Designing a nanobody against a Bypass-of-forespore C domain protein

The surface this nanobody covers is made mostly of beta strands, where leucine, valine and isoleucine side chains lie among charged ones. It belongs to the target, a Bypass-of-forespore C N-terminal domain-containing protein from Bacillaceae.

Target sequence: MNWTIAVVFMICFMTSSAYMLKETEGQKLAMTVQNGPHQVRVTLLETDGNGQLRKTVYDEVIWAMEDFWAKYKNYQLVDMSKEEVIFEKRK

Starting nanobody: QVQLVESGGGLVQSGDSLRLSCTASGRTLSSFDVGWYRQAPGKRRELVADILRSGYTFYADSVKGRFTISRDNTKDTVYLQMNSLKPEDTAVYYCNALSFSGRDDYWGKGTQVTVSS

The two are predicted to dock like this:
């Protein structure tokens, strides 16, 4: 076995291990939803046509991540965790 | 129980600055979203600025660039720095604290801000 293959394998292993330790909040949420429906708090920060700020907070059960992202496709993601997702309205 | 006390309101001239404070008693504000609302006579109460428990800040368009919300968890206090005040900023300003669950919603009694031309 040449050293190039061994180095590539080691780099991939190290990258995979570091990636798992630095896993993003989005991937953590997706993994949680893979194991069953998961409730999050959704916060919407919106500016209406008059420039008035509105804040809406509610609980939502996520059955599938792709359906969740599609529902909020016109919003900008501000922050997220396994417990909370914060969106802002795109202008 | 959480009690919120606003302070720092007053009568000022157009172009002046004021800093409002919202201080909690009984519990820390670190786990709350804290917002400043205002209500002018004959108008509905409106959200002016909000600081989420994560530290993210959000502003109404009418105050963006002029007002700054900030949090000092060591003093259980949230500030609203209001610069370049205009007569249309005249209102009673209220502090609101909303818990993570969204079920605990606390309001202060308000502080008057009056901006003369």
């Amino acid at each position: 076995m040449n050293w190039t293959i061994a180095v590539v394998f080691m780099i991939c292993f190290m990258t995979s291990s570091a990636y798992m330790l630095k896993e993003t909040e989005g991937q953590k949420l997706a993994m949680t939803v893979q194991n069953g429906p998961h409730q999050v708090r959704v916060t919407l920060l919106e500016t209406d046509g008059n420039g008035q700020l509105r804040k809406t907070v509610y609980d939502e059960v996520i059955w599938a991540m792709e359906d969740f992202w599609a529902k909020y496709k016109n919003y900008q993601l501000v922050d997220m965790s396994k417990e909370e997702v914060i969106f802002e309205k795109r202008k | 129980q959480v009690q919120l006390v606003e302070s720092g309101g007053g009568l000022v001239q157009s172009g002046d600055s004021l800093r409002l404070s919202c201080t909690a008693s009984g519990r820390t504000l670190s786990s709350f979203d804290v917002g400043w609302y205002r209500q002018a006579p004959g108008k509905r109460r409106e959200l002016v600025a909000d600081i989420l428990r994560s530290g993210y800040t959000f502003y109404a368009d009418s105050v963006k660039g002029r007002f700054t919300i900030s949090r000092d968890n060591t003093k259980d206090t949230v500030y609203l720095q209001m610069n370049s005040l205009k007569p249309e900023d005249t209102a009673v300003y209220y502090c609101n604290a909303l818990s993570f669950s969204g079920r605990d919603d606390y309001w202060g009694k308000g502080t008057q801000v009056t901006v003369s031309s």

All structures here are models, and computation rather than measurement decides whether an edit strengthens, weakens or preserves binding. Each round edits the best design so far, called the incumbent. Residues are numbered sequentially along each chain, without an antibody numbering scheme, and CDR1, CDR2 and CDR3 are the binder's variable loops.

Round 1. Q: The binder's Gly102, in CDR3, only grazes the target's Arg41. What does G102H do? A: The score is about level, and the starting design remains the incumbent. His102 finds no lasting partner, while the binder's Tyr56 loses its packing on target Leu45 and its hydrogen bond to target Glu88. The contacts do not explain why those losses cost nothing evident.

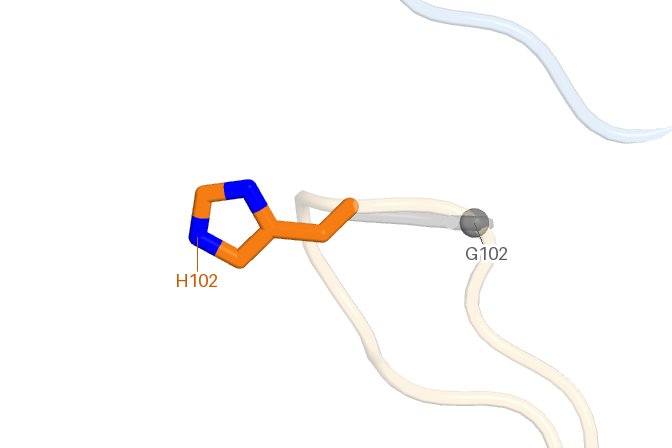
G102H, with the old binder laid onto the new pose, the old residue gray and the new orange; target residues, blue in other close-ups, are too distant to be drawn. Throughout, dashed lines are the polar contacts of just the one model drawn; the text counts only contacts that most of the models share.

Round 2. Q: In CDR2, Phe58 rests against the target's Leu45, Leu53 and Glu88. How does F58D fare? A: It is inferior by the score and is set aside. No reliable pose emerges. Probably a carboxylate makes a poor cover for leucines, and it may also repel Glu88.

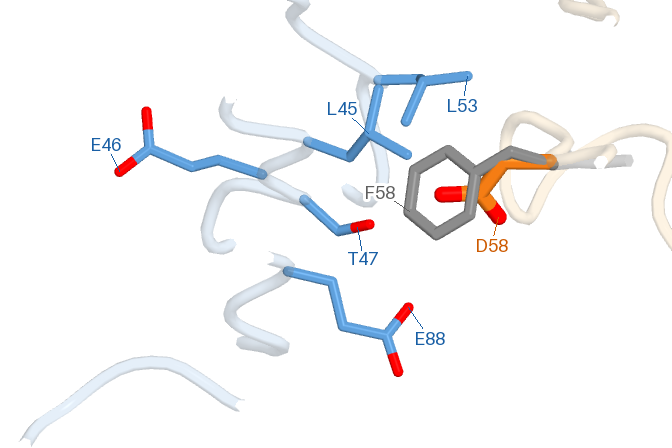
F58D beside target Leu45, Leu53 and Glu88.

Round 3. Q: Phe100, in CDR3, lies against the target's Glu83 and Glu84, and its backbone hydrogen-bonds to target Arg41. What follows from F100Y? A: Predicted binding is about the same, so the incumbent stays. Tyr100 keeps the backbone hydrogen bond but not the steady packing on the glutamates, which suggests that this exact packing is dispensable.

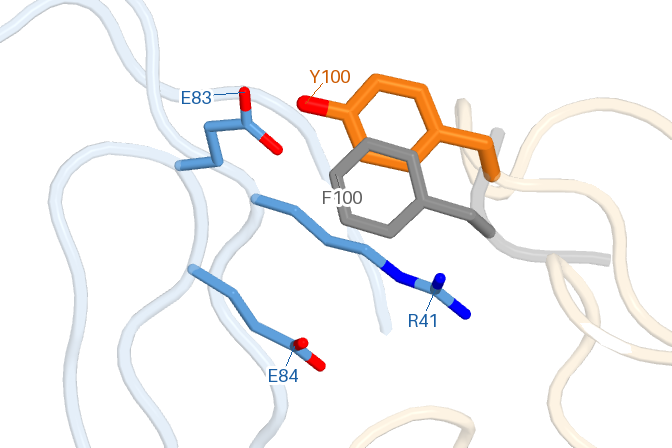
F100Y with target Arg41, Glu83 and Glu84.

Round 4. Q: F58Y adds a hydroxyl to the binder ring that meets the target's Leu45, Leu53 and Glu88. What is the effect? A: The variant is expected to be a weaker binder and is dropped. Its placement is uncertain. A hydroxyl is costly to remove from water unless it finds a hydrogen-bond partner, and that may be the difficulty here.

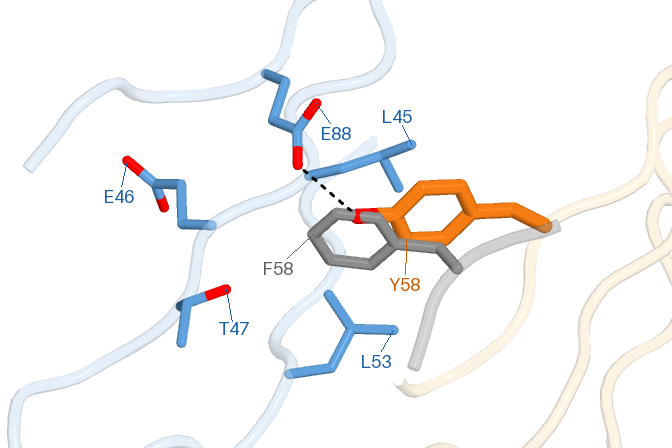
F58Y near target Leu45, Thr47, Leu53 and Glu88.

Round 5. Q: Back at the binder's Gly102, with its faint touch on target Arg41, what comes of G102A? A: It is superior by the score and becomes the incumbent. Ala102 packs against the target's Val57. A methyl group plausibly fits beside this nonpolar side chain where the larger histidine does not settle, and alanine may also make the loop less flexible.

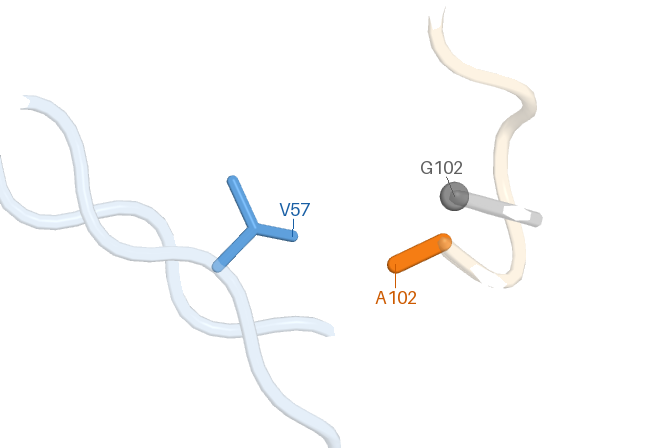
G102A with target Val57.

Round 6. Q: With Ala102 in place, the binder's Phe58 still contacts target Leu45, Leu53 and Glu88. How does F58Y compare now? A: It is far inferior by the score, again without a trustworthy pose, and Phe58 stays. A loss in both backgrounds supports the inference that this patch has no good place for the hydroxyl.

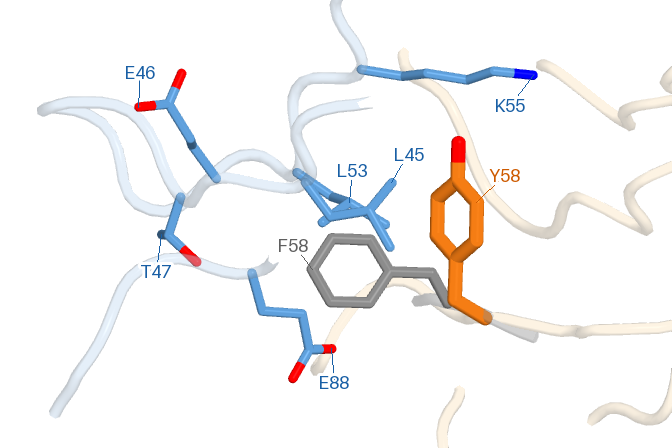
F58Y among target Leu45, Leu53, Lys55 and Glu88.

Round 7. Q: The incumbent's Phe100 leans on target Arg41, Glu83 and Glu84, and has its backbone hydrogen bond to Arg41. What does F100Y do in this setting? A: The designs roughly tie, and the edit is not kept. Tyr100 packs against Arg41 and Glu84 and hydrogen-bonds to the backbone of Glu83, while the bond to Arg41 disappears. This looks like an even trade.

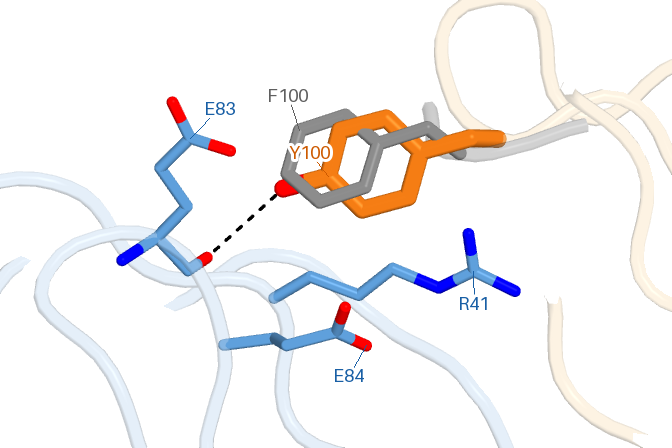
F100Y alongside target Arg41, Glu83 and Glu84.

Round 8. Q: Asp50, in CDR2, lies along the target's Lys55 and forms a salt bridge with it. What happens with D50Q? A: A much weaker binder is expected, so Asp50 remains. The variant cannot be placed with confidence. Glutamine can still form hydrogen bonds, but it is longer and neutral, so the lost attraction to lysine is the likely cause.

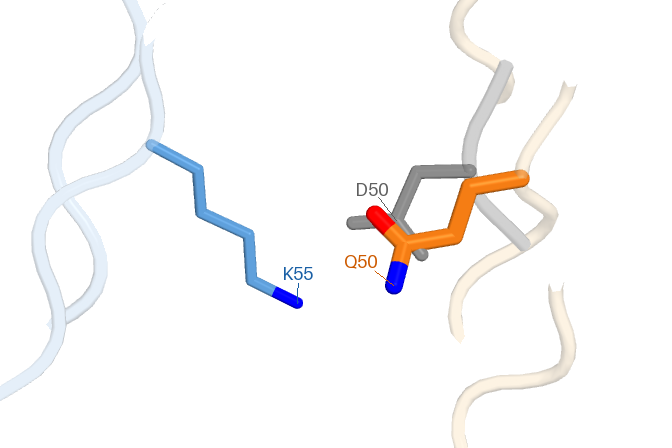
D50Q with target Lys55.

Round 9. Q: Leu98, in CDR3, sits against the target's Val57. Where does L98T leave the design? A: It comes out inferior by the score and is discarded. Thr98 makes no persistent contact with the target. The shorter, more polar side chain presumably cannot reach and cover the valine as leucine does.

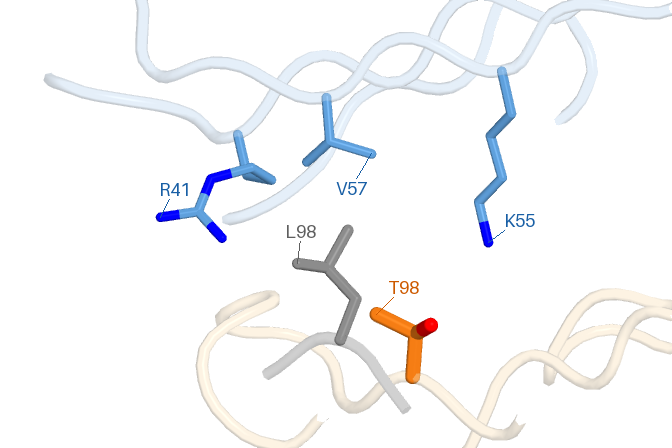
L98T with target Arg41, Lys55 and Val57.

Round 10. Q: F58I puts a branched aliphatic chain where the binder's ring touches target Leu45, Leu53 and Glu88. How does that compare? A: The score hardly moves, and the incumbent is unchanged. Ile58 meets the same target residues. Set beside aspartate and tyrosine, this suggests that nonpolar character matters more here than an aromatic ring.

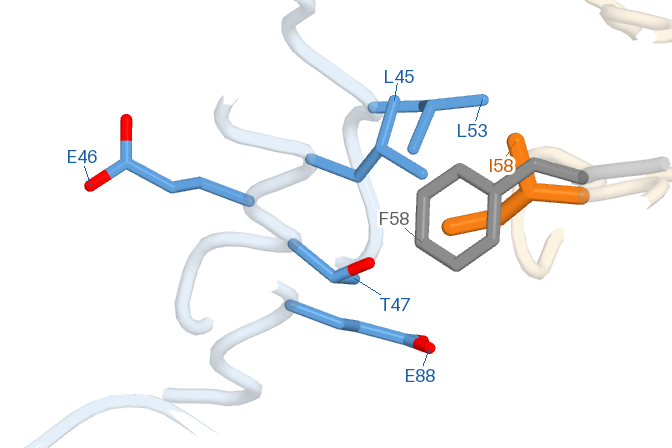
F58I beside target Leu45, Leu53 and Glu88.

Round 11. Q: The binder's Phe100 contacts target Arg41, Glu83 and Glu84, with a backbone hydrogen bond to the arginine. What about the same exchange here, F100I? A: This variant is expected to be a weaker binder, and Phe100 is retained. No dependable pose is found. Since tyrosine is tolerated, a flat ring may lie along these long charged side chains better than a branched group can.

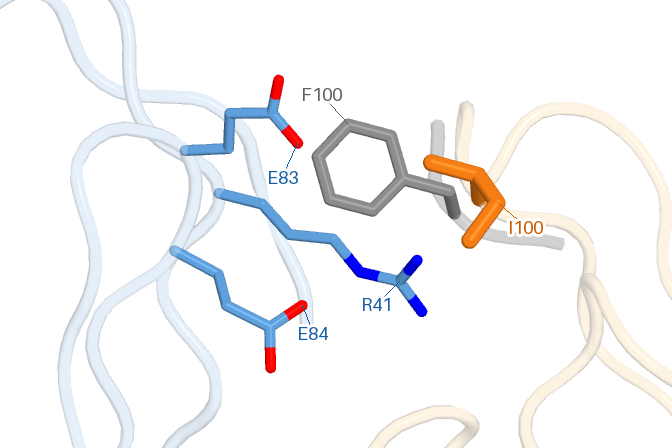
F100I with target Arg41, Glu83 and Glu84.

Round 12. Q: Asp33, in CDR1, forms salt bridges with the target's Arg41 and Lys55. What is the result of D33Y? A: By the score it is far inferior, and it goes no further. The model gives no clear binding arrangement. Tyrosine removes a charge that complements both basic residues and adds a bulky ring, and either change could account for the loss.

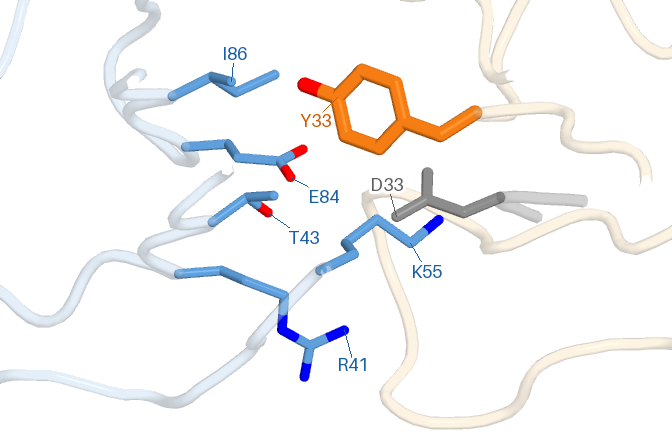
D33Y among target Arg41, Thr43, Lys55, Glu84 and Ile86.

Round 13. Q: Phe58 of the binder continues to rest on target Leu45, Leu53 and Glu88. How does F58D behave in the Ala102 background? A: Once more it is inferior by the score and is left behind, its pose unresolved. The likely mismatch is unchanged: a negative charge facing leucines, with a glutamate close by.

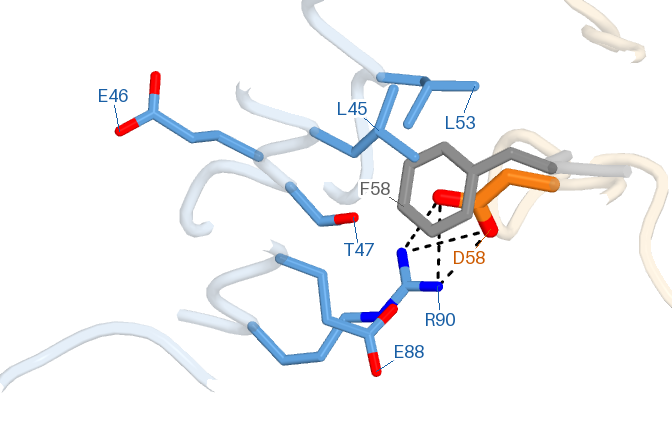
F58D near target Leu45, Leu53, Glu88 and Arg90.

Round 14. Q: L98R replaces the binder leucine that touches target Val57 with a long, positive side chain. What is predicted? A: A weaker binder is expected, and Leu98 stays. New contacts cannot be assigned reliably. Like threonine, arginine is probably a poorer partner for valine, and it may also be repelled by the target's nearby Arg41 and Lys55.

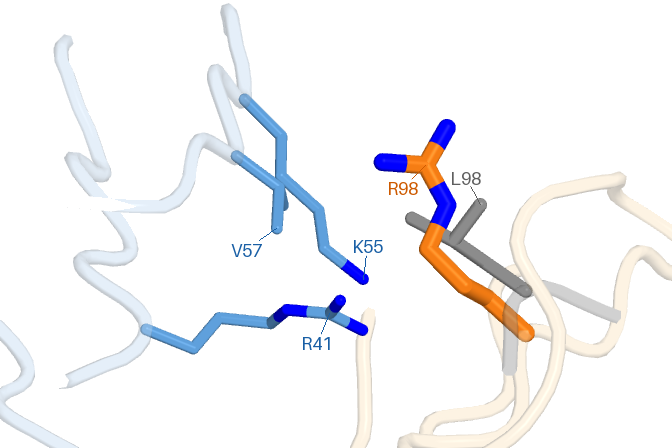
L98R with target Arg41, Lys55 and Val57.

Round 15. Q: Ser101, in CDR3, just brushes the target's Arg41 and Asp59. What does S101V bring? A: The variant is far inferior by the score and is rejected. It has no convincing pose, and serine's slight contacts do not explain so large a loss. Perhaps a small polar residue helps the loop hold its shape or stay hydrated.

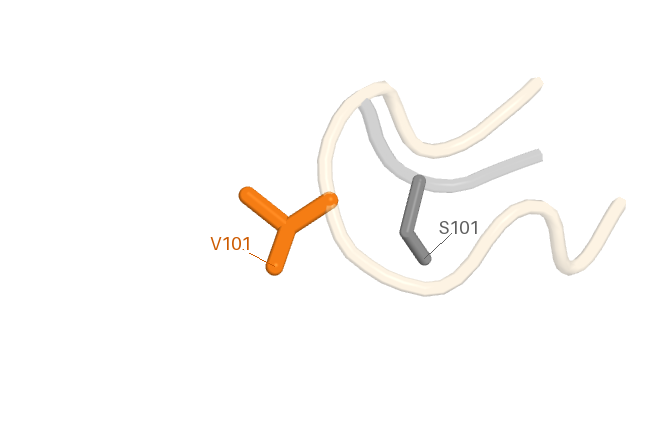
S101V, with the variant laid onto the earlier design's pose and no target residue near enough to draw.

Round 16. Q: At that same binder serine, lightly touching target Arg41 and Asp59, how does S101Y turn out? A: It is expected to be a weaker binder, so Ser101 remains. Here too the pose is in doubt. Tyrosine carries a hydroxyl, but at the far end of a large ring, where it probably cannot stand in for that of serine.

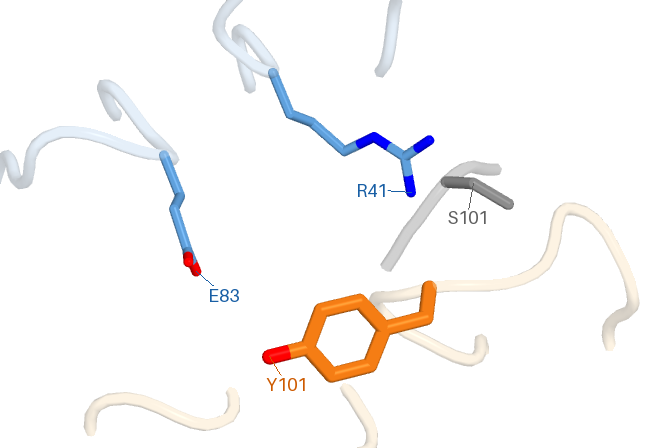
S101Y with target Arg41 and Glu83.

Round 17. Q: F58P puts proline in place of the CDR2 phenylalanine lying on target Leu45, Leu53 and Glu88. What is the outcome? A: It is far superior by the score, and the new incumbent carries both Pro58 and Ala102. Pro58 nestles against the leucines and no longer contacts Glu88. Nonpolar character alone seems insufficient to explain the gain, because isoleucine only ties with phenylalanine. Proline may also hold the backbone in a suitable shape or leave Glu88 more room.

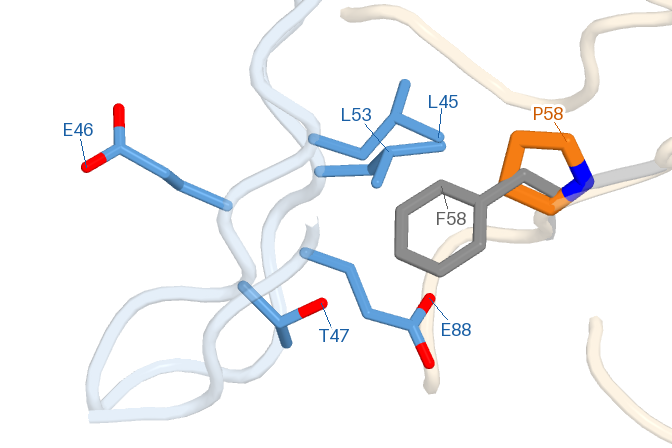
F58P beside target Leu45, Leu53 and Glu88.

Round 18. Q: The new incumbent's Ser101 has only glancing contact with target Arg41 and Asp59. What does S101T change? A: Expected binding is much the same, and serine is kept. Thr101 merely skims Arg41. Threonine resembles valine in shape, so its tolerance points to a role for a hydroxyl near the backbone, although the valine edit was made before Pro58 was present.

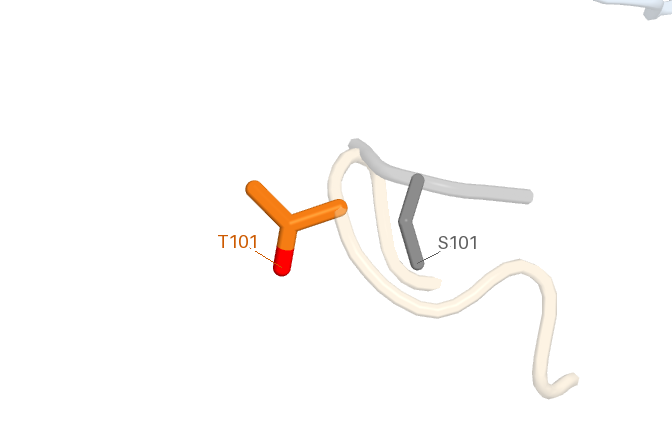
S101T, with no target residue close enough to be shown.

Round 19. Q: Tyr56, in CDR2, covers the target's Leu45 and Val78 and hydrogen-bonds to its Glu88. How does the design respond to Y56G? A: It is expected to be a far weaker binder, and the incumbent stands. Gly56 has no stable contact with the target, and the binder's Leu52 also loses its packing on target Ile86. The tyrosine appears both to grip the target and to support the neighbouring part of the loop, which glycine may loosen.

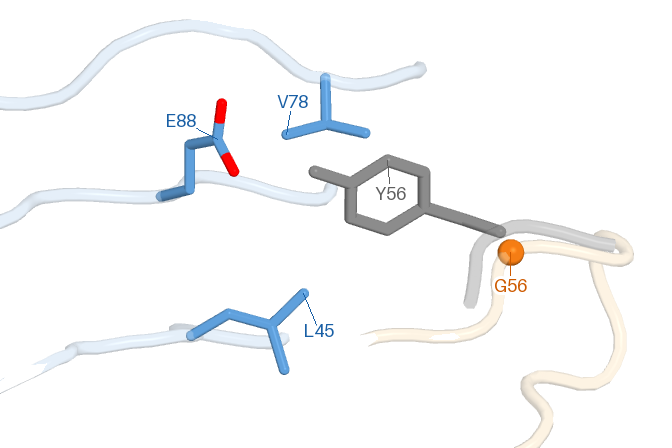
Y56G with target Leu45, Val78 and Glu88.

The best design overall combines G102A and F58P and is far superior to the start by the score. Its predicted interface carries moderate confidence, and whether it really binds is unknown.

Final nanobody: QVQLVESGGGLVQSGDSLRLSCTASGRTLSSFDVGWYRQAPGKRRELVADILRSGYTPYADSVKGRFTISRDNTKDTVYLQMNSLKPEDTAVYYCNALSFSARDDYWGKGTQVTVSS

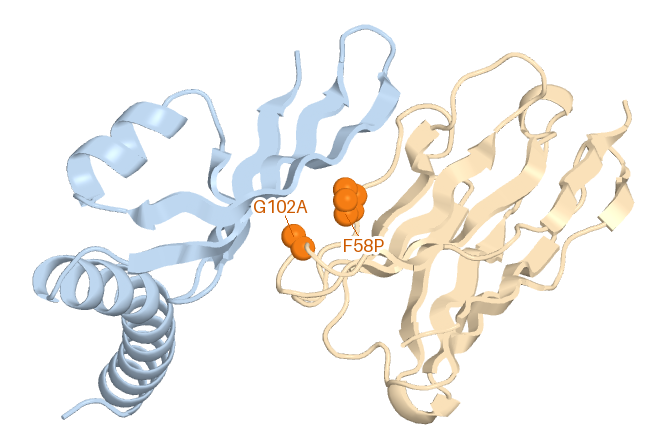
The whole final complex, with the target pale blue, the binder pale orange and the side chains changed from the start as orange spheres.

What, then, does this target want from a binder? The predictions favor negative charge at binder positions 33 and 50, where aspartates meet the basic patch formed by target Arg41 and Lys55. They also favor covering the nonpolar side chains of the strands: the binder's Tyr56 over Leu45 and Val78, with a hydrogen bond to Glu88, and its Leu98 against Val57. Position 58, facing target Leu45 and Leu53, calls for a nonpolar residue, with proline the best of those tried.

In CDR3, the predictions prefer an aromatic ring at 100, serine or threonine at 101, and alanine at 102, though the alanine's contact with target Val57 is not a steady feature of the final model. That model also has binder Leu47 on target Leu53, Leu52 on Ile86, Arg53 paired with Glu83 and Glu84, Asp61 with Gly51 and Arg90, and the backbone of Ser99 with Arg41, but no edit tests those binder positions.

The changes to avoid, by these predictions, are removing the charge at 33 or 50, stripping the side chain from 56, and placing aspartate or tyrosine at 58, threonine or arginine at 98, isoleucine at 100, or valine or tyrosine at 101.